Biochemist: The target is phosphopantetheine adenylyltransferase, an enzyme of coenzyme A biosynthesis. The site is a largely nonpolar helical surface with neighbouring loops, and the binder is a 74-residue miniprotein.

The target sequence is: MRTAVYAGSFDPPTNGHLWMIEQGLKLFDRLHVAIGSNPSKSYTFDVDTRIAMLQQSLPSCERLTISHFDNRYLVDYAEEVGAHYILRGIRSPNDYEYERVMRHINGDMAPKVTTTFLMPPRDIAELSSSMIKGLTGPEGWQDTVCRYVPAPVMEQLQAHYSK

The starting binder, our first baseline, is: SYGENPKDYSAEEHIEIAREFFEGRGYKIEIEAIEDPDAYPDESPYYFDVILYDKNGNEVFAFKMTAEQVLDLR

This is the structural model for those sequences.
């Protein structure tokens, strides 16, 4: 049985994140989507809202778990949930250099955990939560942003930026 | 920086996050915030040059981090 952890902030979730989750469910028997929290980082949406957006954006699947963890090393969380795989995306050459270093550091700390990398298709490779937030606000933003996020995320963005 | 205050993303906060993370895993770290003169106004004006040394003082990694990647550390 192969179990993987896919970690991120998901603030908000994007169609790039959904693509990674879909691929993870094809590659692994179980996938834990883990929302990480960093006390030093400011988030647009609280953790319960981010969990809800993911749950509402994904089909019911017994092989998929959505959870959060905070103040923990990712490899320690992975071992705690019985996952021997970490799933990561690589979107750019800079991502590769950073992710290569992190793969080696994590492997030294937890030799039983290995990292699997995927490269998203070009049309979603540049997609990030920060980009989505940067596109939100100007007149007509709804027509632009709706193409990059699932409907539950769009609803949260409209509520947040309409107020 | 060049007379503009890099306000609330705080290069020093990023450096401390990275230092805590890598030193907590047994590395020695040299890290420097580098202003990106080509950064767009809506991007972080900094990236970070990082060098990690093992406990014997040997350099083991040298790489760049974005401000977002630093914030994504544990």
């Amino acid at each position: 049985m192969r179990t993987a952890v896919y970690a991120g902030s998901f603030d908000p979730p994007t169609n790039g994140h959904l693509w990674m989750i879909e691929q993870g469910l094809k590659l692994f028997d179980r996938l834990h989507v883990a929302i990480g929290s960093n006390p030093s980082k400011s988030y647009t949406f609280d953790v319960d809202t981010r969990i809800a957006m993911l749950q509402q954006s994904l089909p019911s699947c017994e092989r998929l778990t959505i959870s959060h963890f905070d103040n923990r090393y990712l490899v320690d969380y992975a071992e705690e949930v019985g996952a021997h795989y970490i799933l990561r995306g690589i979107r750019s050459p800079n991502d590769y250099e950073y992710e290569r270093v992190m793969r080696h550091i994590n492997g030294d700390m937890a030799p039983k955990v290995t990292t699997t990398f995927l490269m998203p298709p070009r049309d979603i490779a540049e997609l990030s939560s920060s980009m989505i937030k940067g596109l939100t606000g100007p007149e007509g933003w709804q027509d632009t942003v709706c193409r990059y996020v699932p409907a539950p995320v769009m609803e949260q963005l409209q509520a947040h930026y309409s107020k | 920086s060049y007379g503009e205050n890099p306000k609330d993303y705080s290069a020093e906060e990023h450096i401390e996050i990275a230092r805590e993370f890598f030193e907590g895993r047994g590395y020695k770290i040299e890290i420097e915030a580098i202003e990106d003169p080509d950064a767009y106004p809506d991007e972080s004006p900094y990236y970070f040059d990082v060098i990690l040394y093992d406990k014997n003082g040997n350099e083991v990694f040298a790489f760049k981090m974005t401000a977002e990647q630093v914030l994504d550390l544990r």

How do they meet?

Structural biologist: All structures and binding effects here are computed, and would take experiments to confirm. Binder Phe21, Phe22, Arg25 and Tyr27 cover target Tyr73, Met102, Ile105 and Met109. Binder Phe61, Phe63, Met65 and Gln69 lie along target Tyr98, Val101 and His104, while binder Asp72 forms a salt bridge with target Lys41.

Biochemist: What's the likely effect of changing binder Phe61 to Met and Leu71 to Arg?

Structural biologist: Likely a loss in binding. Phe61 rests on target Val101 and His104, and Leu71 lies against target Lys41, where arginine might be repelled. The mutant has no reliable pose, and either change could be responsible.

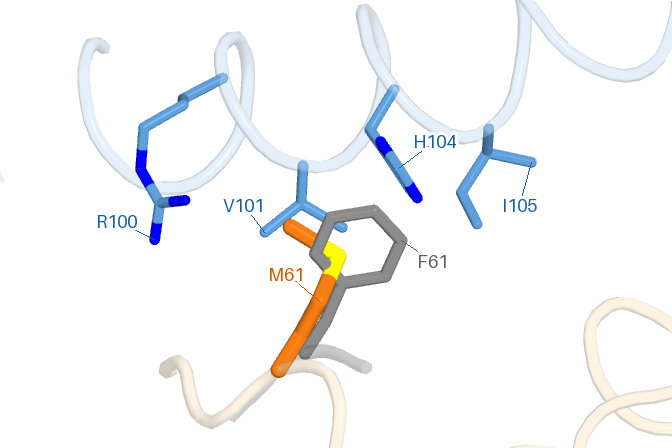
Phe61 to Met, with the old side chain gray, the new one orange, and target Val101, His104 and Ile105 blue. Only one of the repeated predictions is pictured each time, with dashes for its possible hydrogen bonds; the text counts only contacts that most of the models share.

Biochemist: Is Lys64 to Gln with Gln69 to Leu beneficial, detrimental or neutral?

Structural biologist: Detrimental, by prediction. Lys64 only grazes the target, but Gln69, in the second helix, leans on target Tyr98. Its polar amide may matter there, though the mutant's placement is too uncertain to tell.

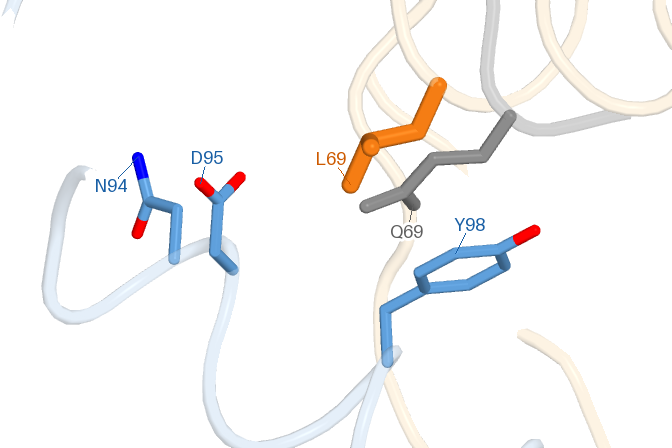
Gln69 to Leu beside target Asn94, Asp95 and Tyr98.

Biochemist: Which binds more strongly, the baseline or Tyr27 to Phe with Phe63 to Ile?

Structural biologist: Neither; they are predicted to be about equivalent, so the baseline stays. Phe27 still meets target Ile105, suggesting that contact needs no hydroxyl. Ile63 keeps target Val101 but gives up Tyr98. The binder shifts, losing some first-helix contacts and gaining others at target Tyr43 and Ser130, which may compensate.

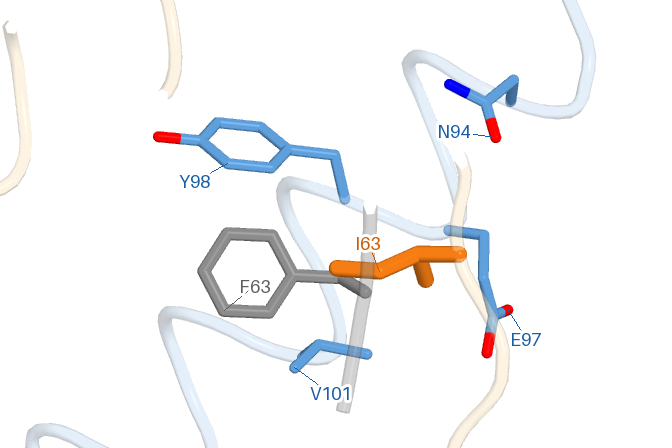
Phe63 to Ile beside target Tyr98 and Val101.

Biochemist: Does Phe22 to Gly with Phe61 to Lys improve binding?

Structural biologist: No, predicted binding is worse, with no dependable pose. Glycine removes the ring covering target Met102 and Ile105, and lysine brings a charge toward target Val101. Both plausibly erode the nonpolar interface.

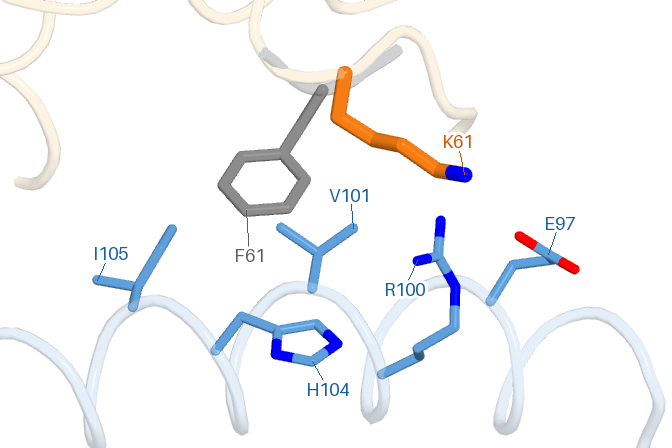
Phe61 to Lys, laid onto the baseline pose, near target Val101, His104 and Ile105.

Biochemist: What should we expect from Leu52 to Phe with Leu71 to Tyr?

Structural biologist: A large predicted loss in binding. Leu52, on the second strand, hardly reaches target Ile105, while Leu71 touches target Lys41 and makes a backbone hydrogen bond to target Asn38. Bulkier rings may not fit, but there is no trustworthy pose to check.

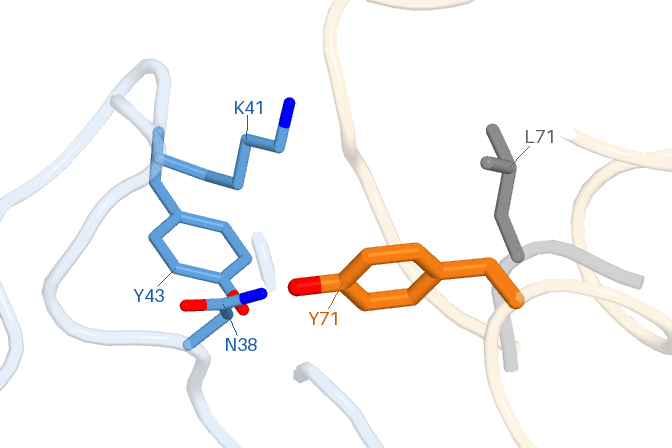
Leu71 to Tyr beside target Asn38, Lys41 and Tyr43.

Biochemist: How would you label Glu30 to Thr with Gln69 to Phe?

Structural biologist: Detrimental in the predictions, and the pose is unresolved. Glu30 has no lasting target contact, so suspicion falls on replacing Gln69 beside target Tyr98, although neither change is isolated.

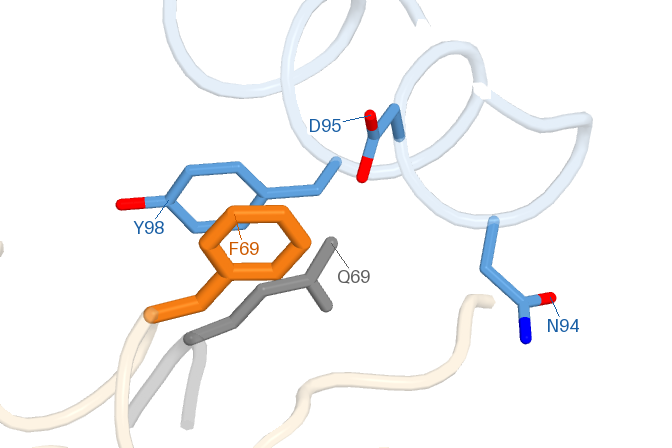
Gln69 to Phe beside target Asn94, Asp95 and Tyr98.

Biochemist: How does Tyr27 to Arg with Leu73 to Lys rank against the baseline?

Structural biologist: The baseline is predicted to bind more strongly. Arg27 trades packing against target Ile105 for a salt bridge with target Asp108, and binder Lys73 loses leucine's contact with target Met102. The pose also shifts, bringing binder Arg74 near the similarly charged target Arg88. The salt bridge apparently cannot repay those costs.

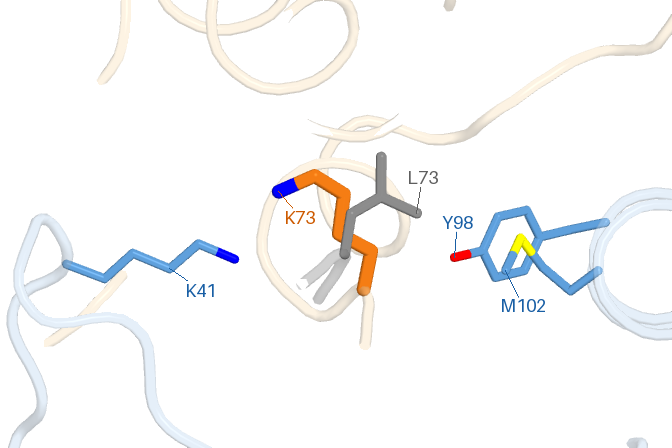
Leu73 to Lys near target Lys41, Tyr98 and Met102.

Biochemist: Is binding improved by Tyr27 to Ser with Lys64 to Pro?

Structural biologist: No, it is expected to weaken. Serine is probably too short to cover target Ile105, and proline may distort the loop following binder Phe63. The mutant cannot be placed reliably, so both ideas are tentative.

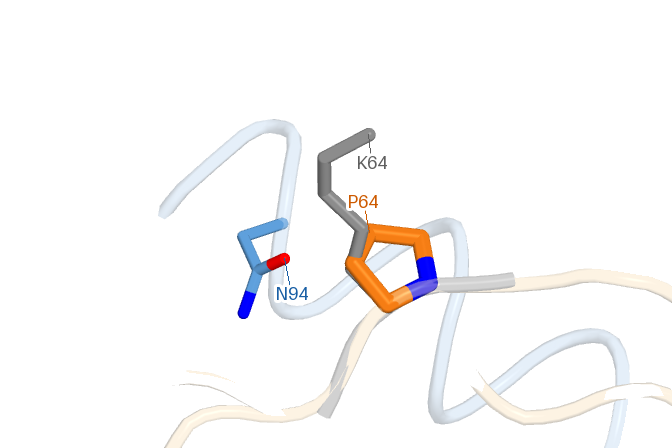
Lys64 to Pro, laid onto the baseline pose, near target Asn94.

Biochemist: What's the likely effect of Glu20 to Lys with Arg25 to Phe?

Structural biologist: A predicted gain in binding, and this becomes the baseline. Phe25 keeps arginine's contacts with target Tyr73 and Met109 and adds Ile105, so a ring seems to suit this nonpolar patch. Lys20, previously out of contact as glutamate, merely brushes target Tyr73. As the pose shifts, binder Phe21 gains a backbone hydrogen bond to that tyrosine, while binder Leu73 leaves target Met102. The contacts point toward Phe25, but the two changes come together.

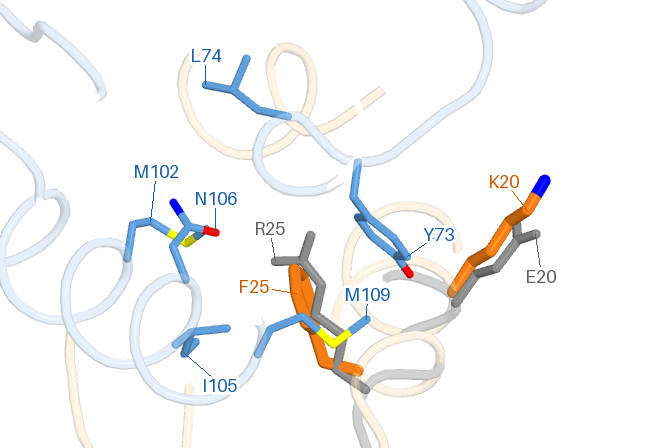
Arg25 to Phe and Glu20 to Lys with target Tyr73, Met102, Ile105 and Met109.

Biochemist: Beneficial, detrimental or neutral: Tyr2 to Ser with Asp49 to Lys?

Structural biologist: Predicted to be beneficial, and both are carried forward. Tyr2 only skims the target, whereas Ser2 makes a backbone hydrogen bond to target Thr44 and touches target Tyr161. A smaller residue may let the loop approach. Position 49 has no persistent contact before or after, and binder Lys64 now meets target Glu97.

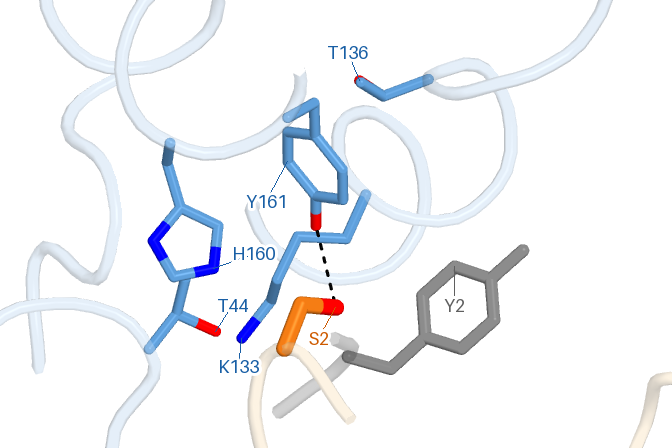
Tyr2 to Ser near target Thr44, Lys133 and Tyr161.

Biochemist: Which is stronger, Phe61 to Gln with Phe63 to Asp, or the baseline?

Structural biologist: The baseline, by a wide predicted margin. These third-strand rings cover target Glu97, Val101, His104 and Ile105. Polar replacements probably forfeit that packing, and aspartate could repel Glu97. No convincing pose emerges.

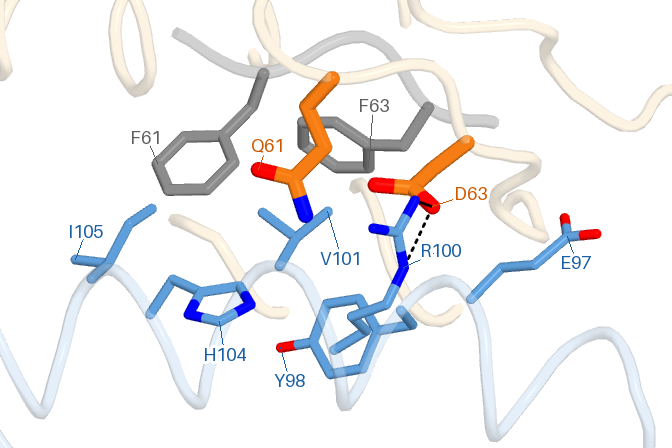
Phe61 to Gln and Phe63 to Asp with target Glu97, Val101, His104 and Ile105.

Biochemist: Does Glu35 to Lys with Met65 to Pro improve binding?

Structural biologist: Yes, as modelled, and both join the baseline. Position 35 remains without a steady partner, and Pro65 largely gives up methionine's contact with target Tyr98. The binder shifts: its Glu4 moves from target Lys41 and Ser42 to Tyr43 and Thr44, hydrogen bonding to the threonine as binder Ser2 lets go. Proline may stiffen its loop, but the local contacts don't explain the gain.

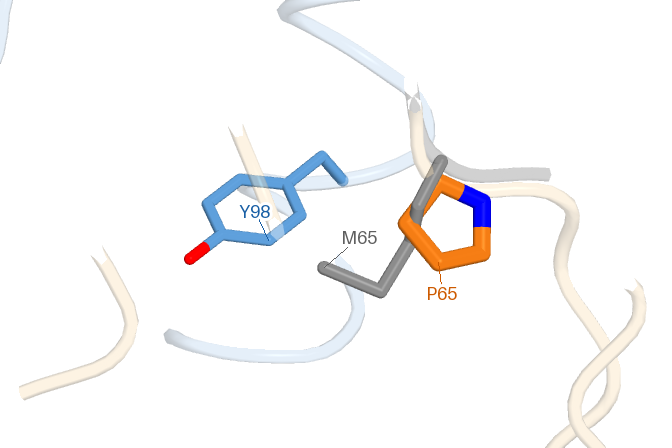
Met65 to Pro beside target Tyr98.

Biochemist: What is likely with Phe22 to Ile and Phe25 to Met?

Structural biologist: A loss in predicted binding. Ile22 loses target Met102 and scarcely reaches Ile105, while Met25 loses target Val75. The bond from binder Glu4 to target Thr44 also goes, though new hydrogen bonds form elsewhere. Being nonpolar seems insufficient here; the breadth of the rings probably matters.

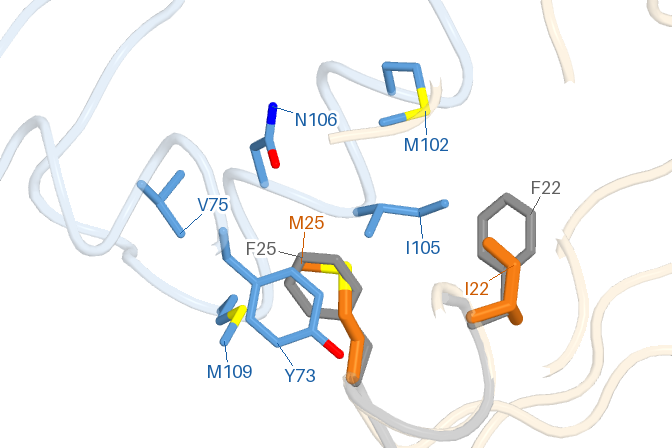
Phe25 to Met and Phe22 to Ile with target Tyr73, Val75, Met102 and Ile105.

Biochemist: Which label fits Glu4 to Asn with Gly24 to Ala?

Structural biologist: Strongly detrimental, by prediction. The shorter Asn4 loses the packing against target Tyr43 and Thr44 and the hydrogen bond. Ala24, like glycine, only grazes target Tyr73, yet binder Phe21 loses its backbone bond to that residue, and contacts with target Lys41 and Gly8 also go. Either change may loosen the wider fit.

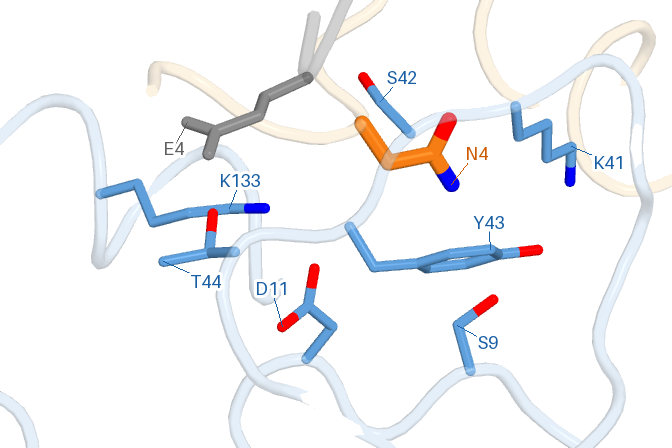
Glu4 to Asn near target Lys41, Ser42, Tyr43 and Thr44.

Biochemist: How does Ser2 to Asn with Phe63 to Asn compare with the baseline?

Structural biologist: The baseline is expected to bind far more strongly, and the mutant has no settled pose. Ser2 now only brushes target Ser42, whereas Phe63 covers target Tyr98 and Val101. Given the neutral mutant containing Ile63, position 63 may need nonpolar bulk more than a ring specifically.

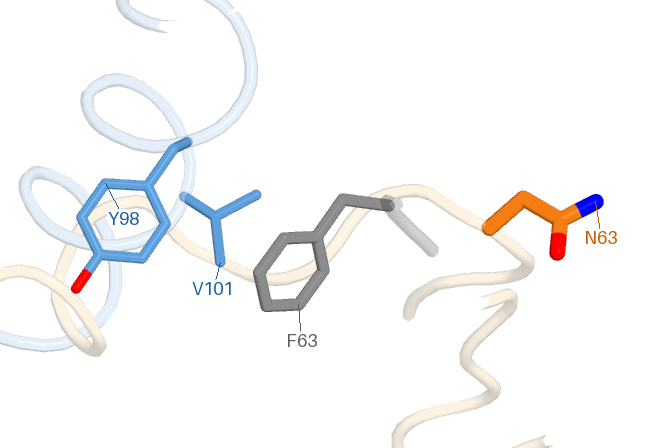
Phe63 to Asn, laid onto the baseline pose, beside target Tyr98 and Val101.

Biochemist: Does Phe25 to Tyr with Gln69 to Met improve binding?

Structural biologist: No, computed binding is far worse, with no reliable placement. Tyrosine may bury a hydroxyl among target Val75, Ile105 and Met109. Gln69 has both packing and a backbone hydrogen bond with target Tyr98, and every mutant making it nonpolar fares worse, though always alongside another change.

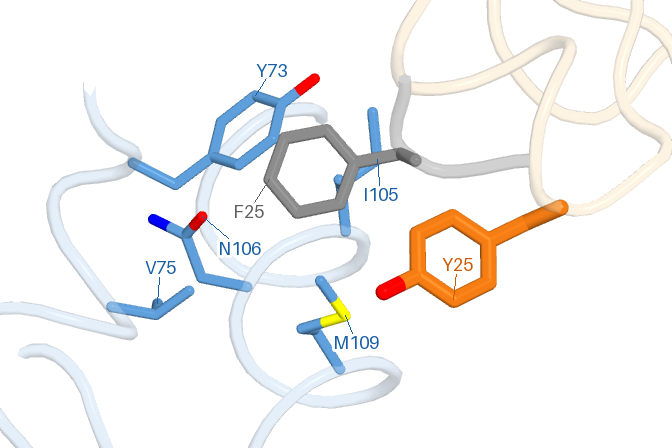
Phe25 to Tyr, laid onto the baseline pose, among target Tyr73, Val75, Ile105 and Met109.

Biochemist: What's the likely effect of Glu4 to Ala with Pro65 to Arg?

Structural biologist: Likely a large loss in binding. Alanine cannot make glutamate's side-chain hydrogen bond to target Thr44, and arginine puts a long, charged chain near target Tyr98. With the pose uncertain, either could be the cause.

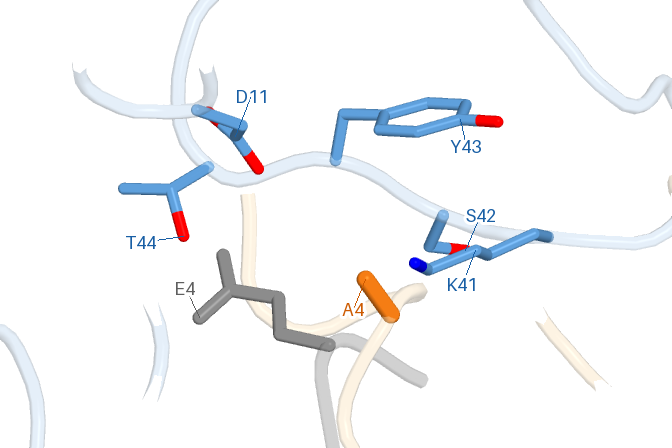
Glu4 to Ala, laid onto the baseline pose, near target Tyr43 and Thr44.

Biochemist: Is Glu68 to Met with Arg74 to His beneficial, detrimental or neutral?

Structural biologist: Highly detrimental in the predictions, leaving no credible pose. Glu68 hydrogen bonds to target Ser130, which methionine would do poorly. Binder Arg74, despite the nearby target Arg88, lies against target Gly8 and Leu74 and hydrogen bonds to target Ser9. Histidine may lack the reach.

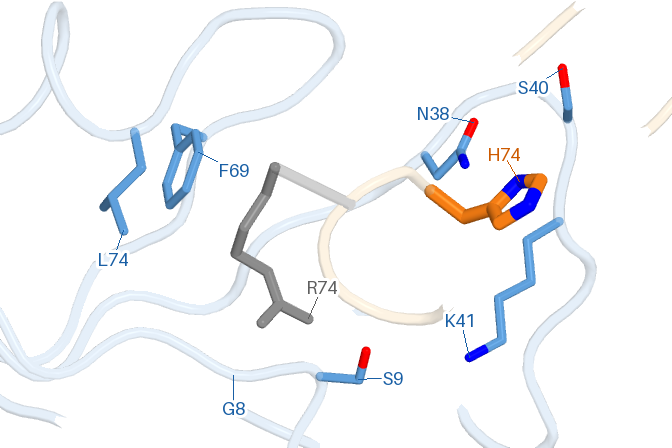
Arg74 to His, laid onto the baseline pose, near target Gly8, Ser9 and Leu74.

Biochemist: Which binds more strongly, the baseline or Gly24 to Asn with Tyr27 to Phe?

Structural biologist: The baseline, as modelled. Asn24 gains a hydrogen bond to target Tyr73 and Phe27 keeps target Ile105, but binder Glu4 loses its hold on target Tyr43 and Thr44. That distant loss may outweigh the new bond.

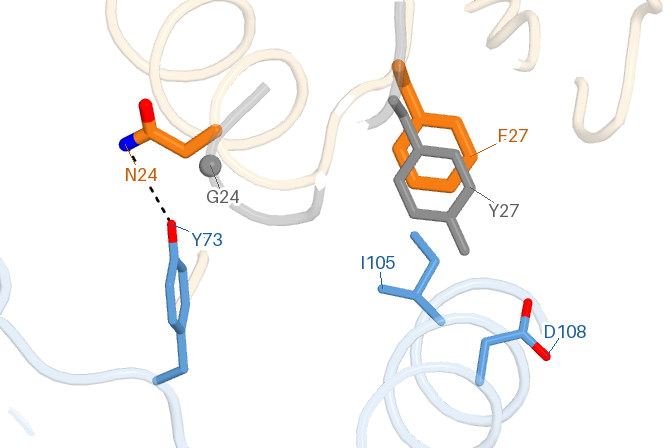
Tyr27 to Phe and Gly24 to Asn with target Tyr73, Ile105 and Asp108.

Biochemist: Which design is best overall?

Structural biologist: The one carrying Tyr2 to Ser, Glu20 to Lys, Arg25 to Phe, Glu35 to Lys, Asp49 to Lys and Met65 to Pro. It is predicted to bind far better than the start, with a confidently modelled interface.

Its sequence is: SSGENPKDYSAEEHIEIARKFFEGFGYKIEIEAIKDPDAYPDESPYYFKVILYDKNGNEVFAFKPTAEQVLDLR

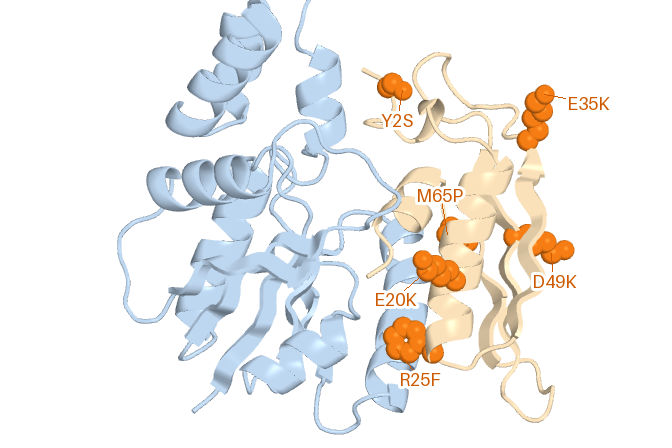
The final complex, with the target pale blue, the binder pale orange, and side chains that differ from the start as orange spheres.

Biochemist: So what does this target want from a binder?

Structural biologist: The predictions favor broad nonpolar cover. That means rings at binder positions 21, 22, 25 and 27 over target Tyr73, Val75, Met102, Ile105 and Met109. It also means binder Phe61, a bulky nonpolar residue at 63 and leucine at 73 along the target helix from Tyr98 to Ile105.

Around that core, they favor polar links from binder Glu4 to target Thr44, Glu68 to target Ser130, Asp72 to target Lys41 and Arg74 to target Ser9, with binder Gln69 and Leu71 retained. They disfavor small or charged residues in the core, and new polar bonds that come at the expense of existing packing. Because every mutant pairs two changes, each single-position preference remains an inference.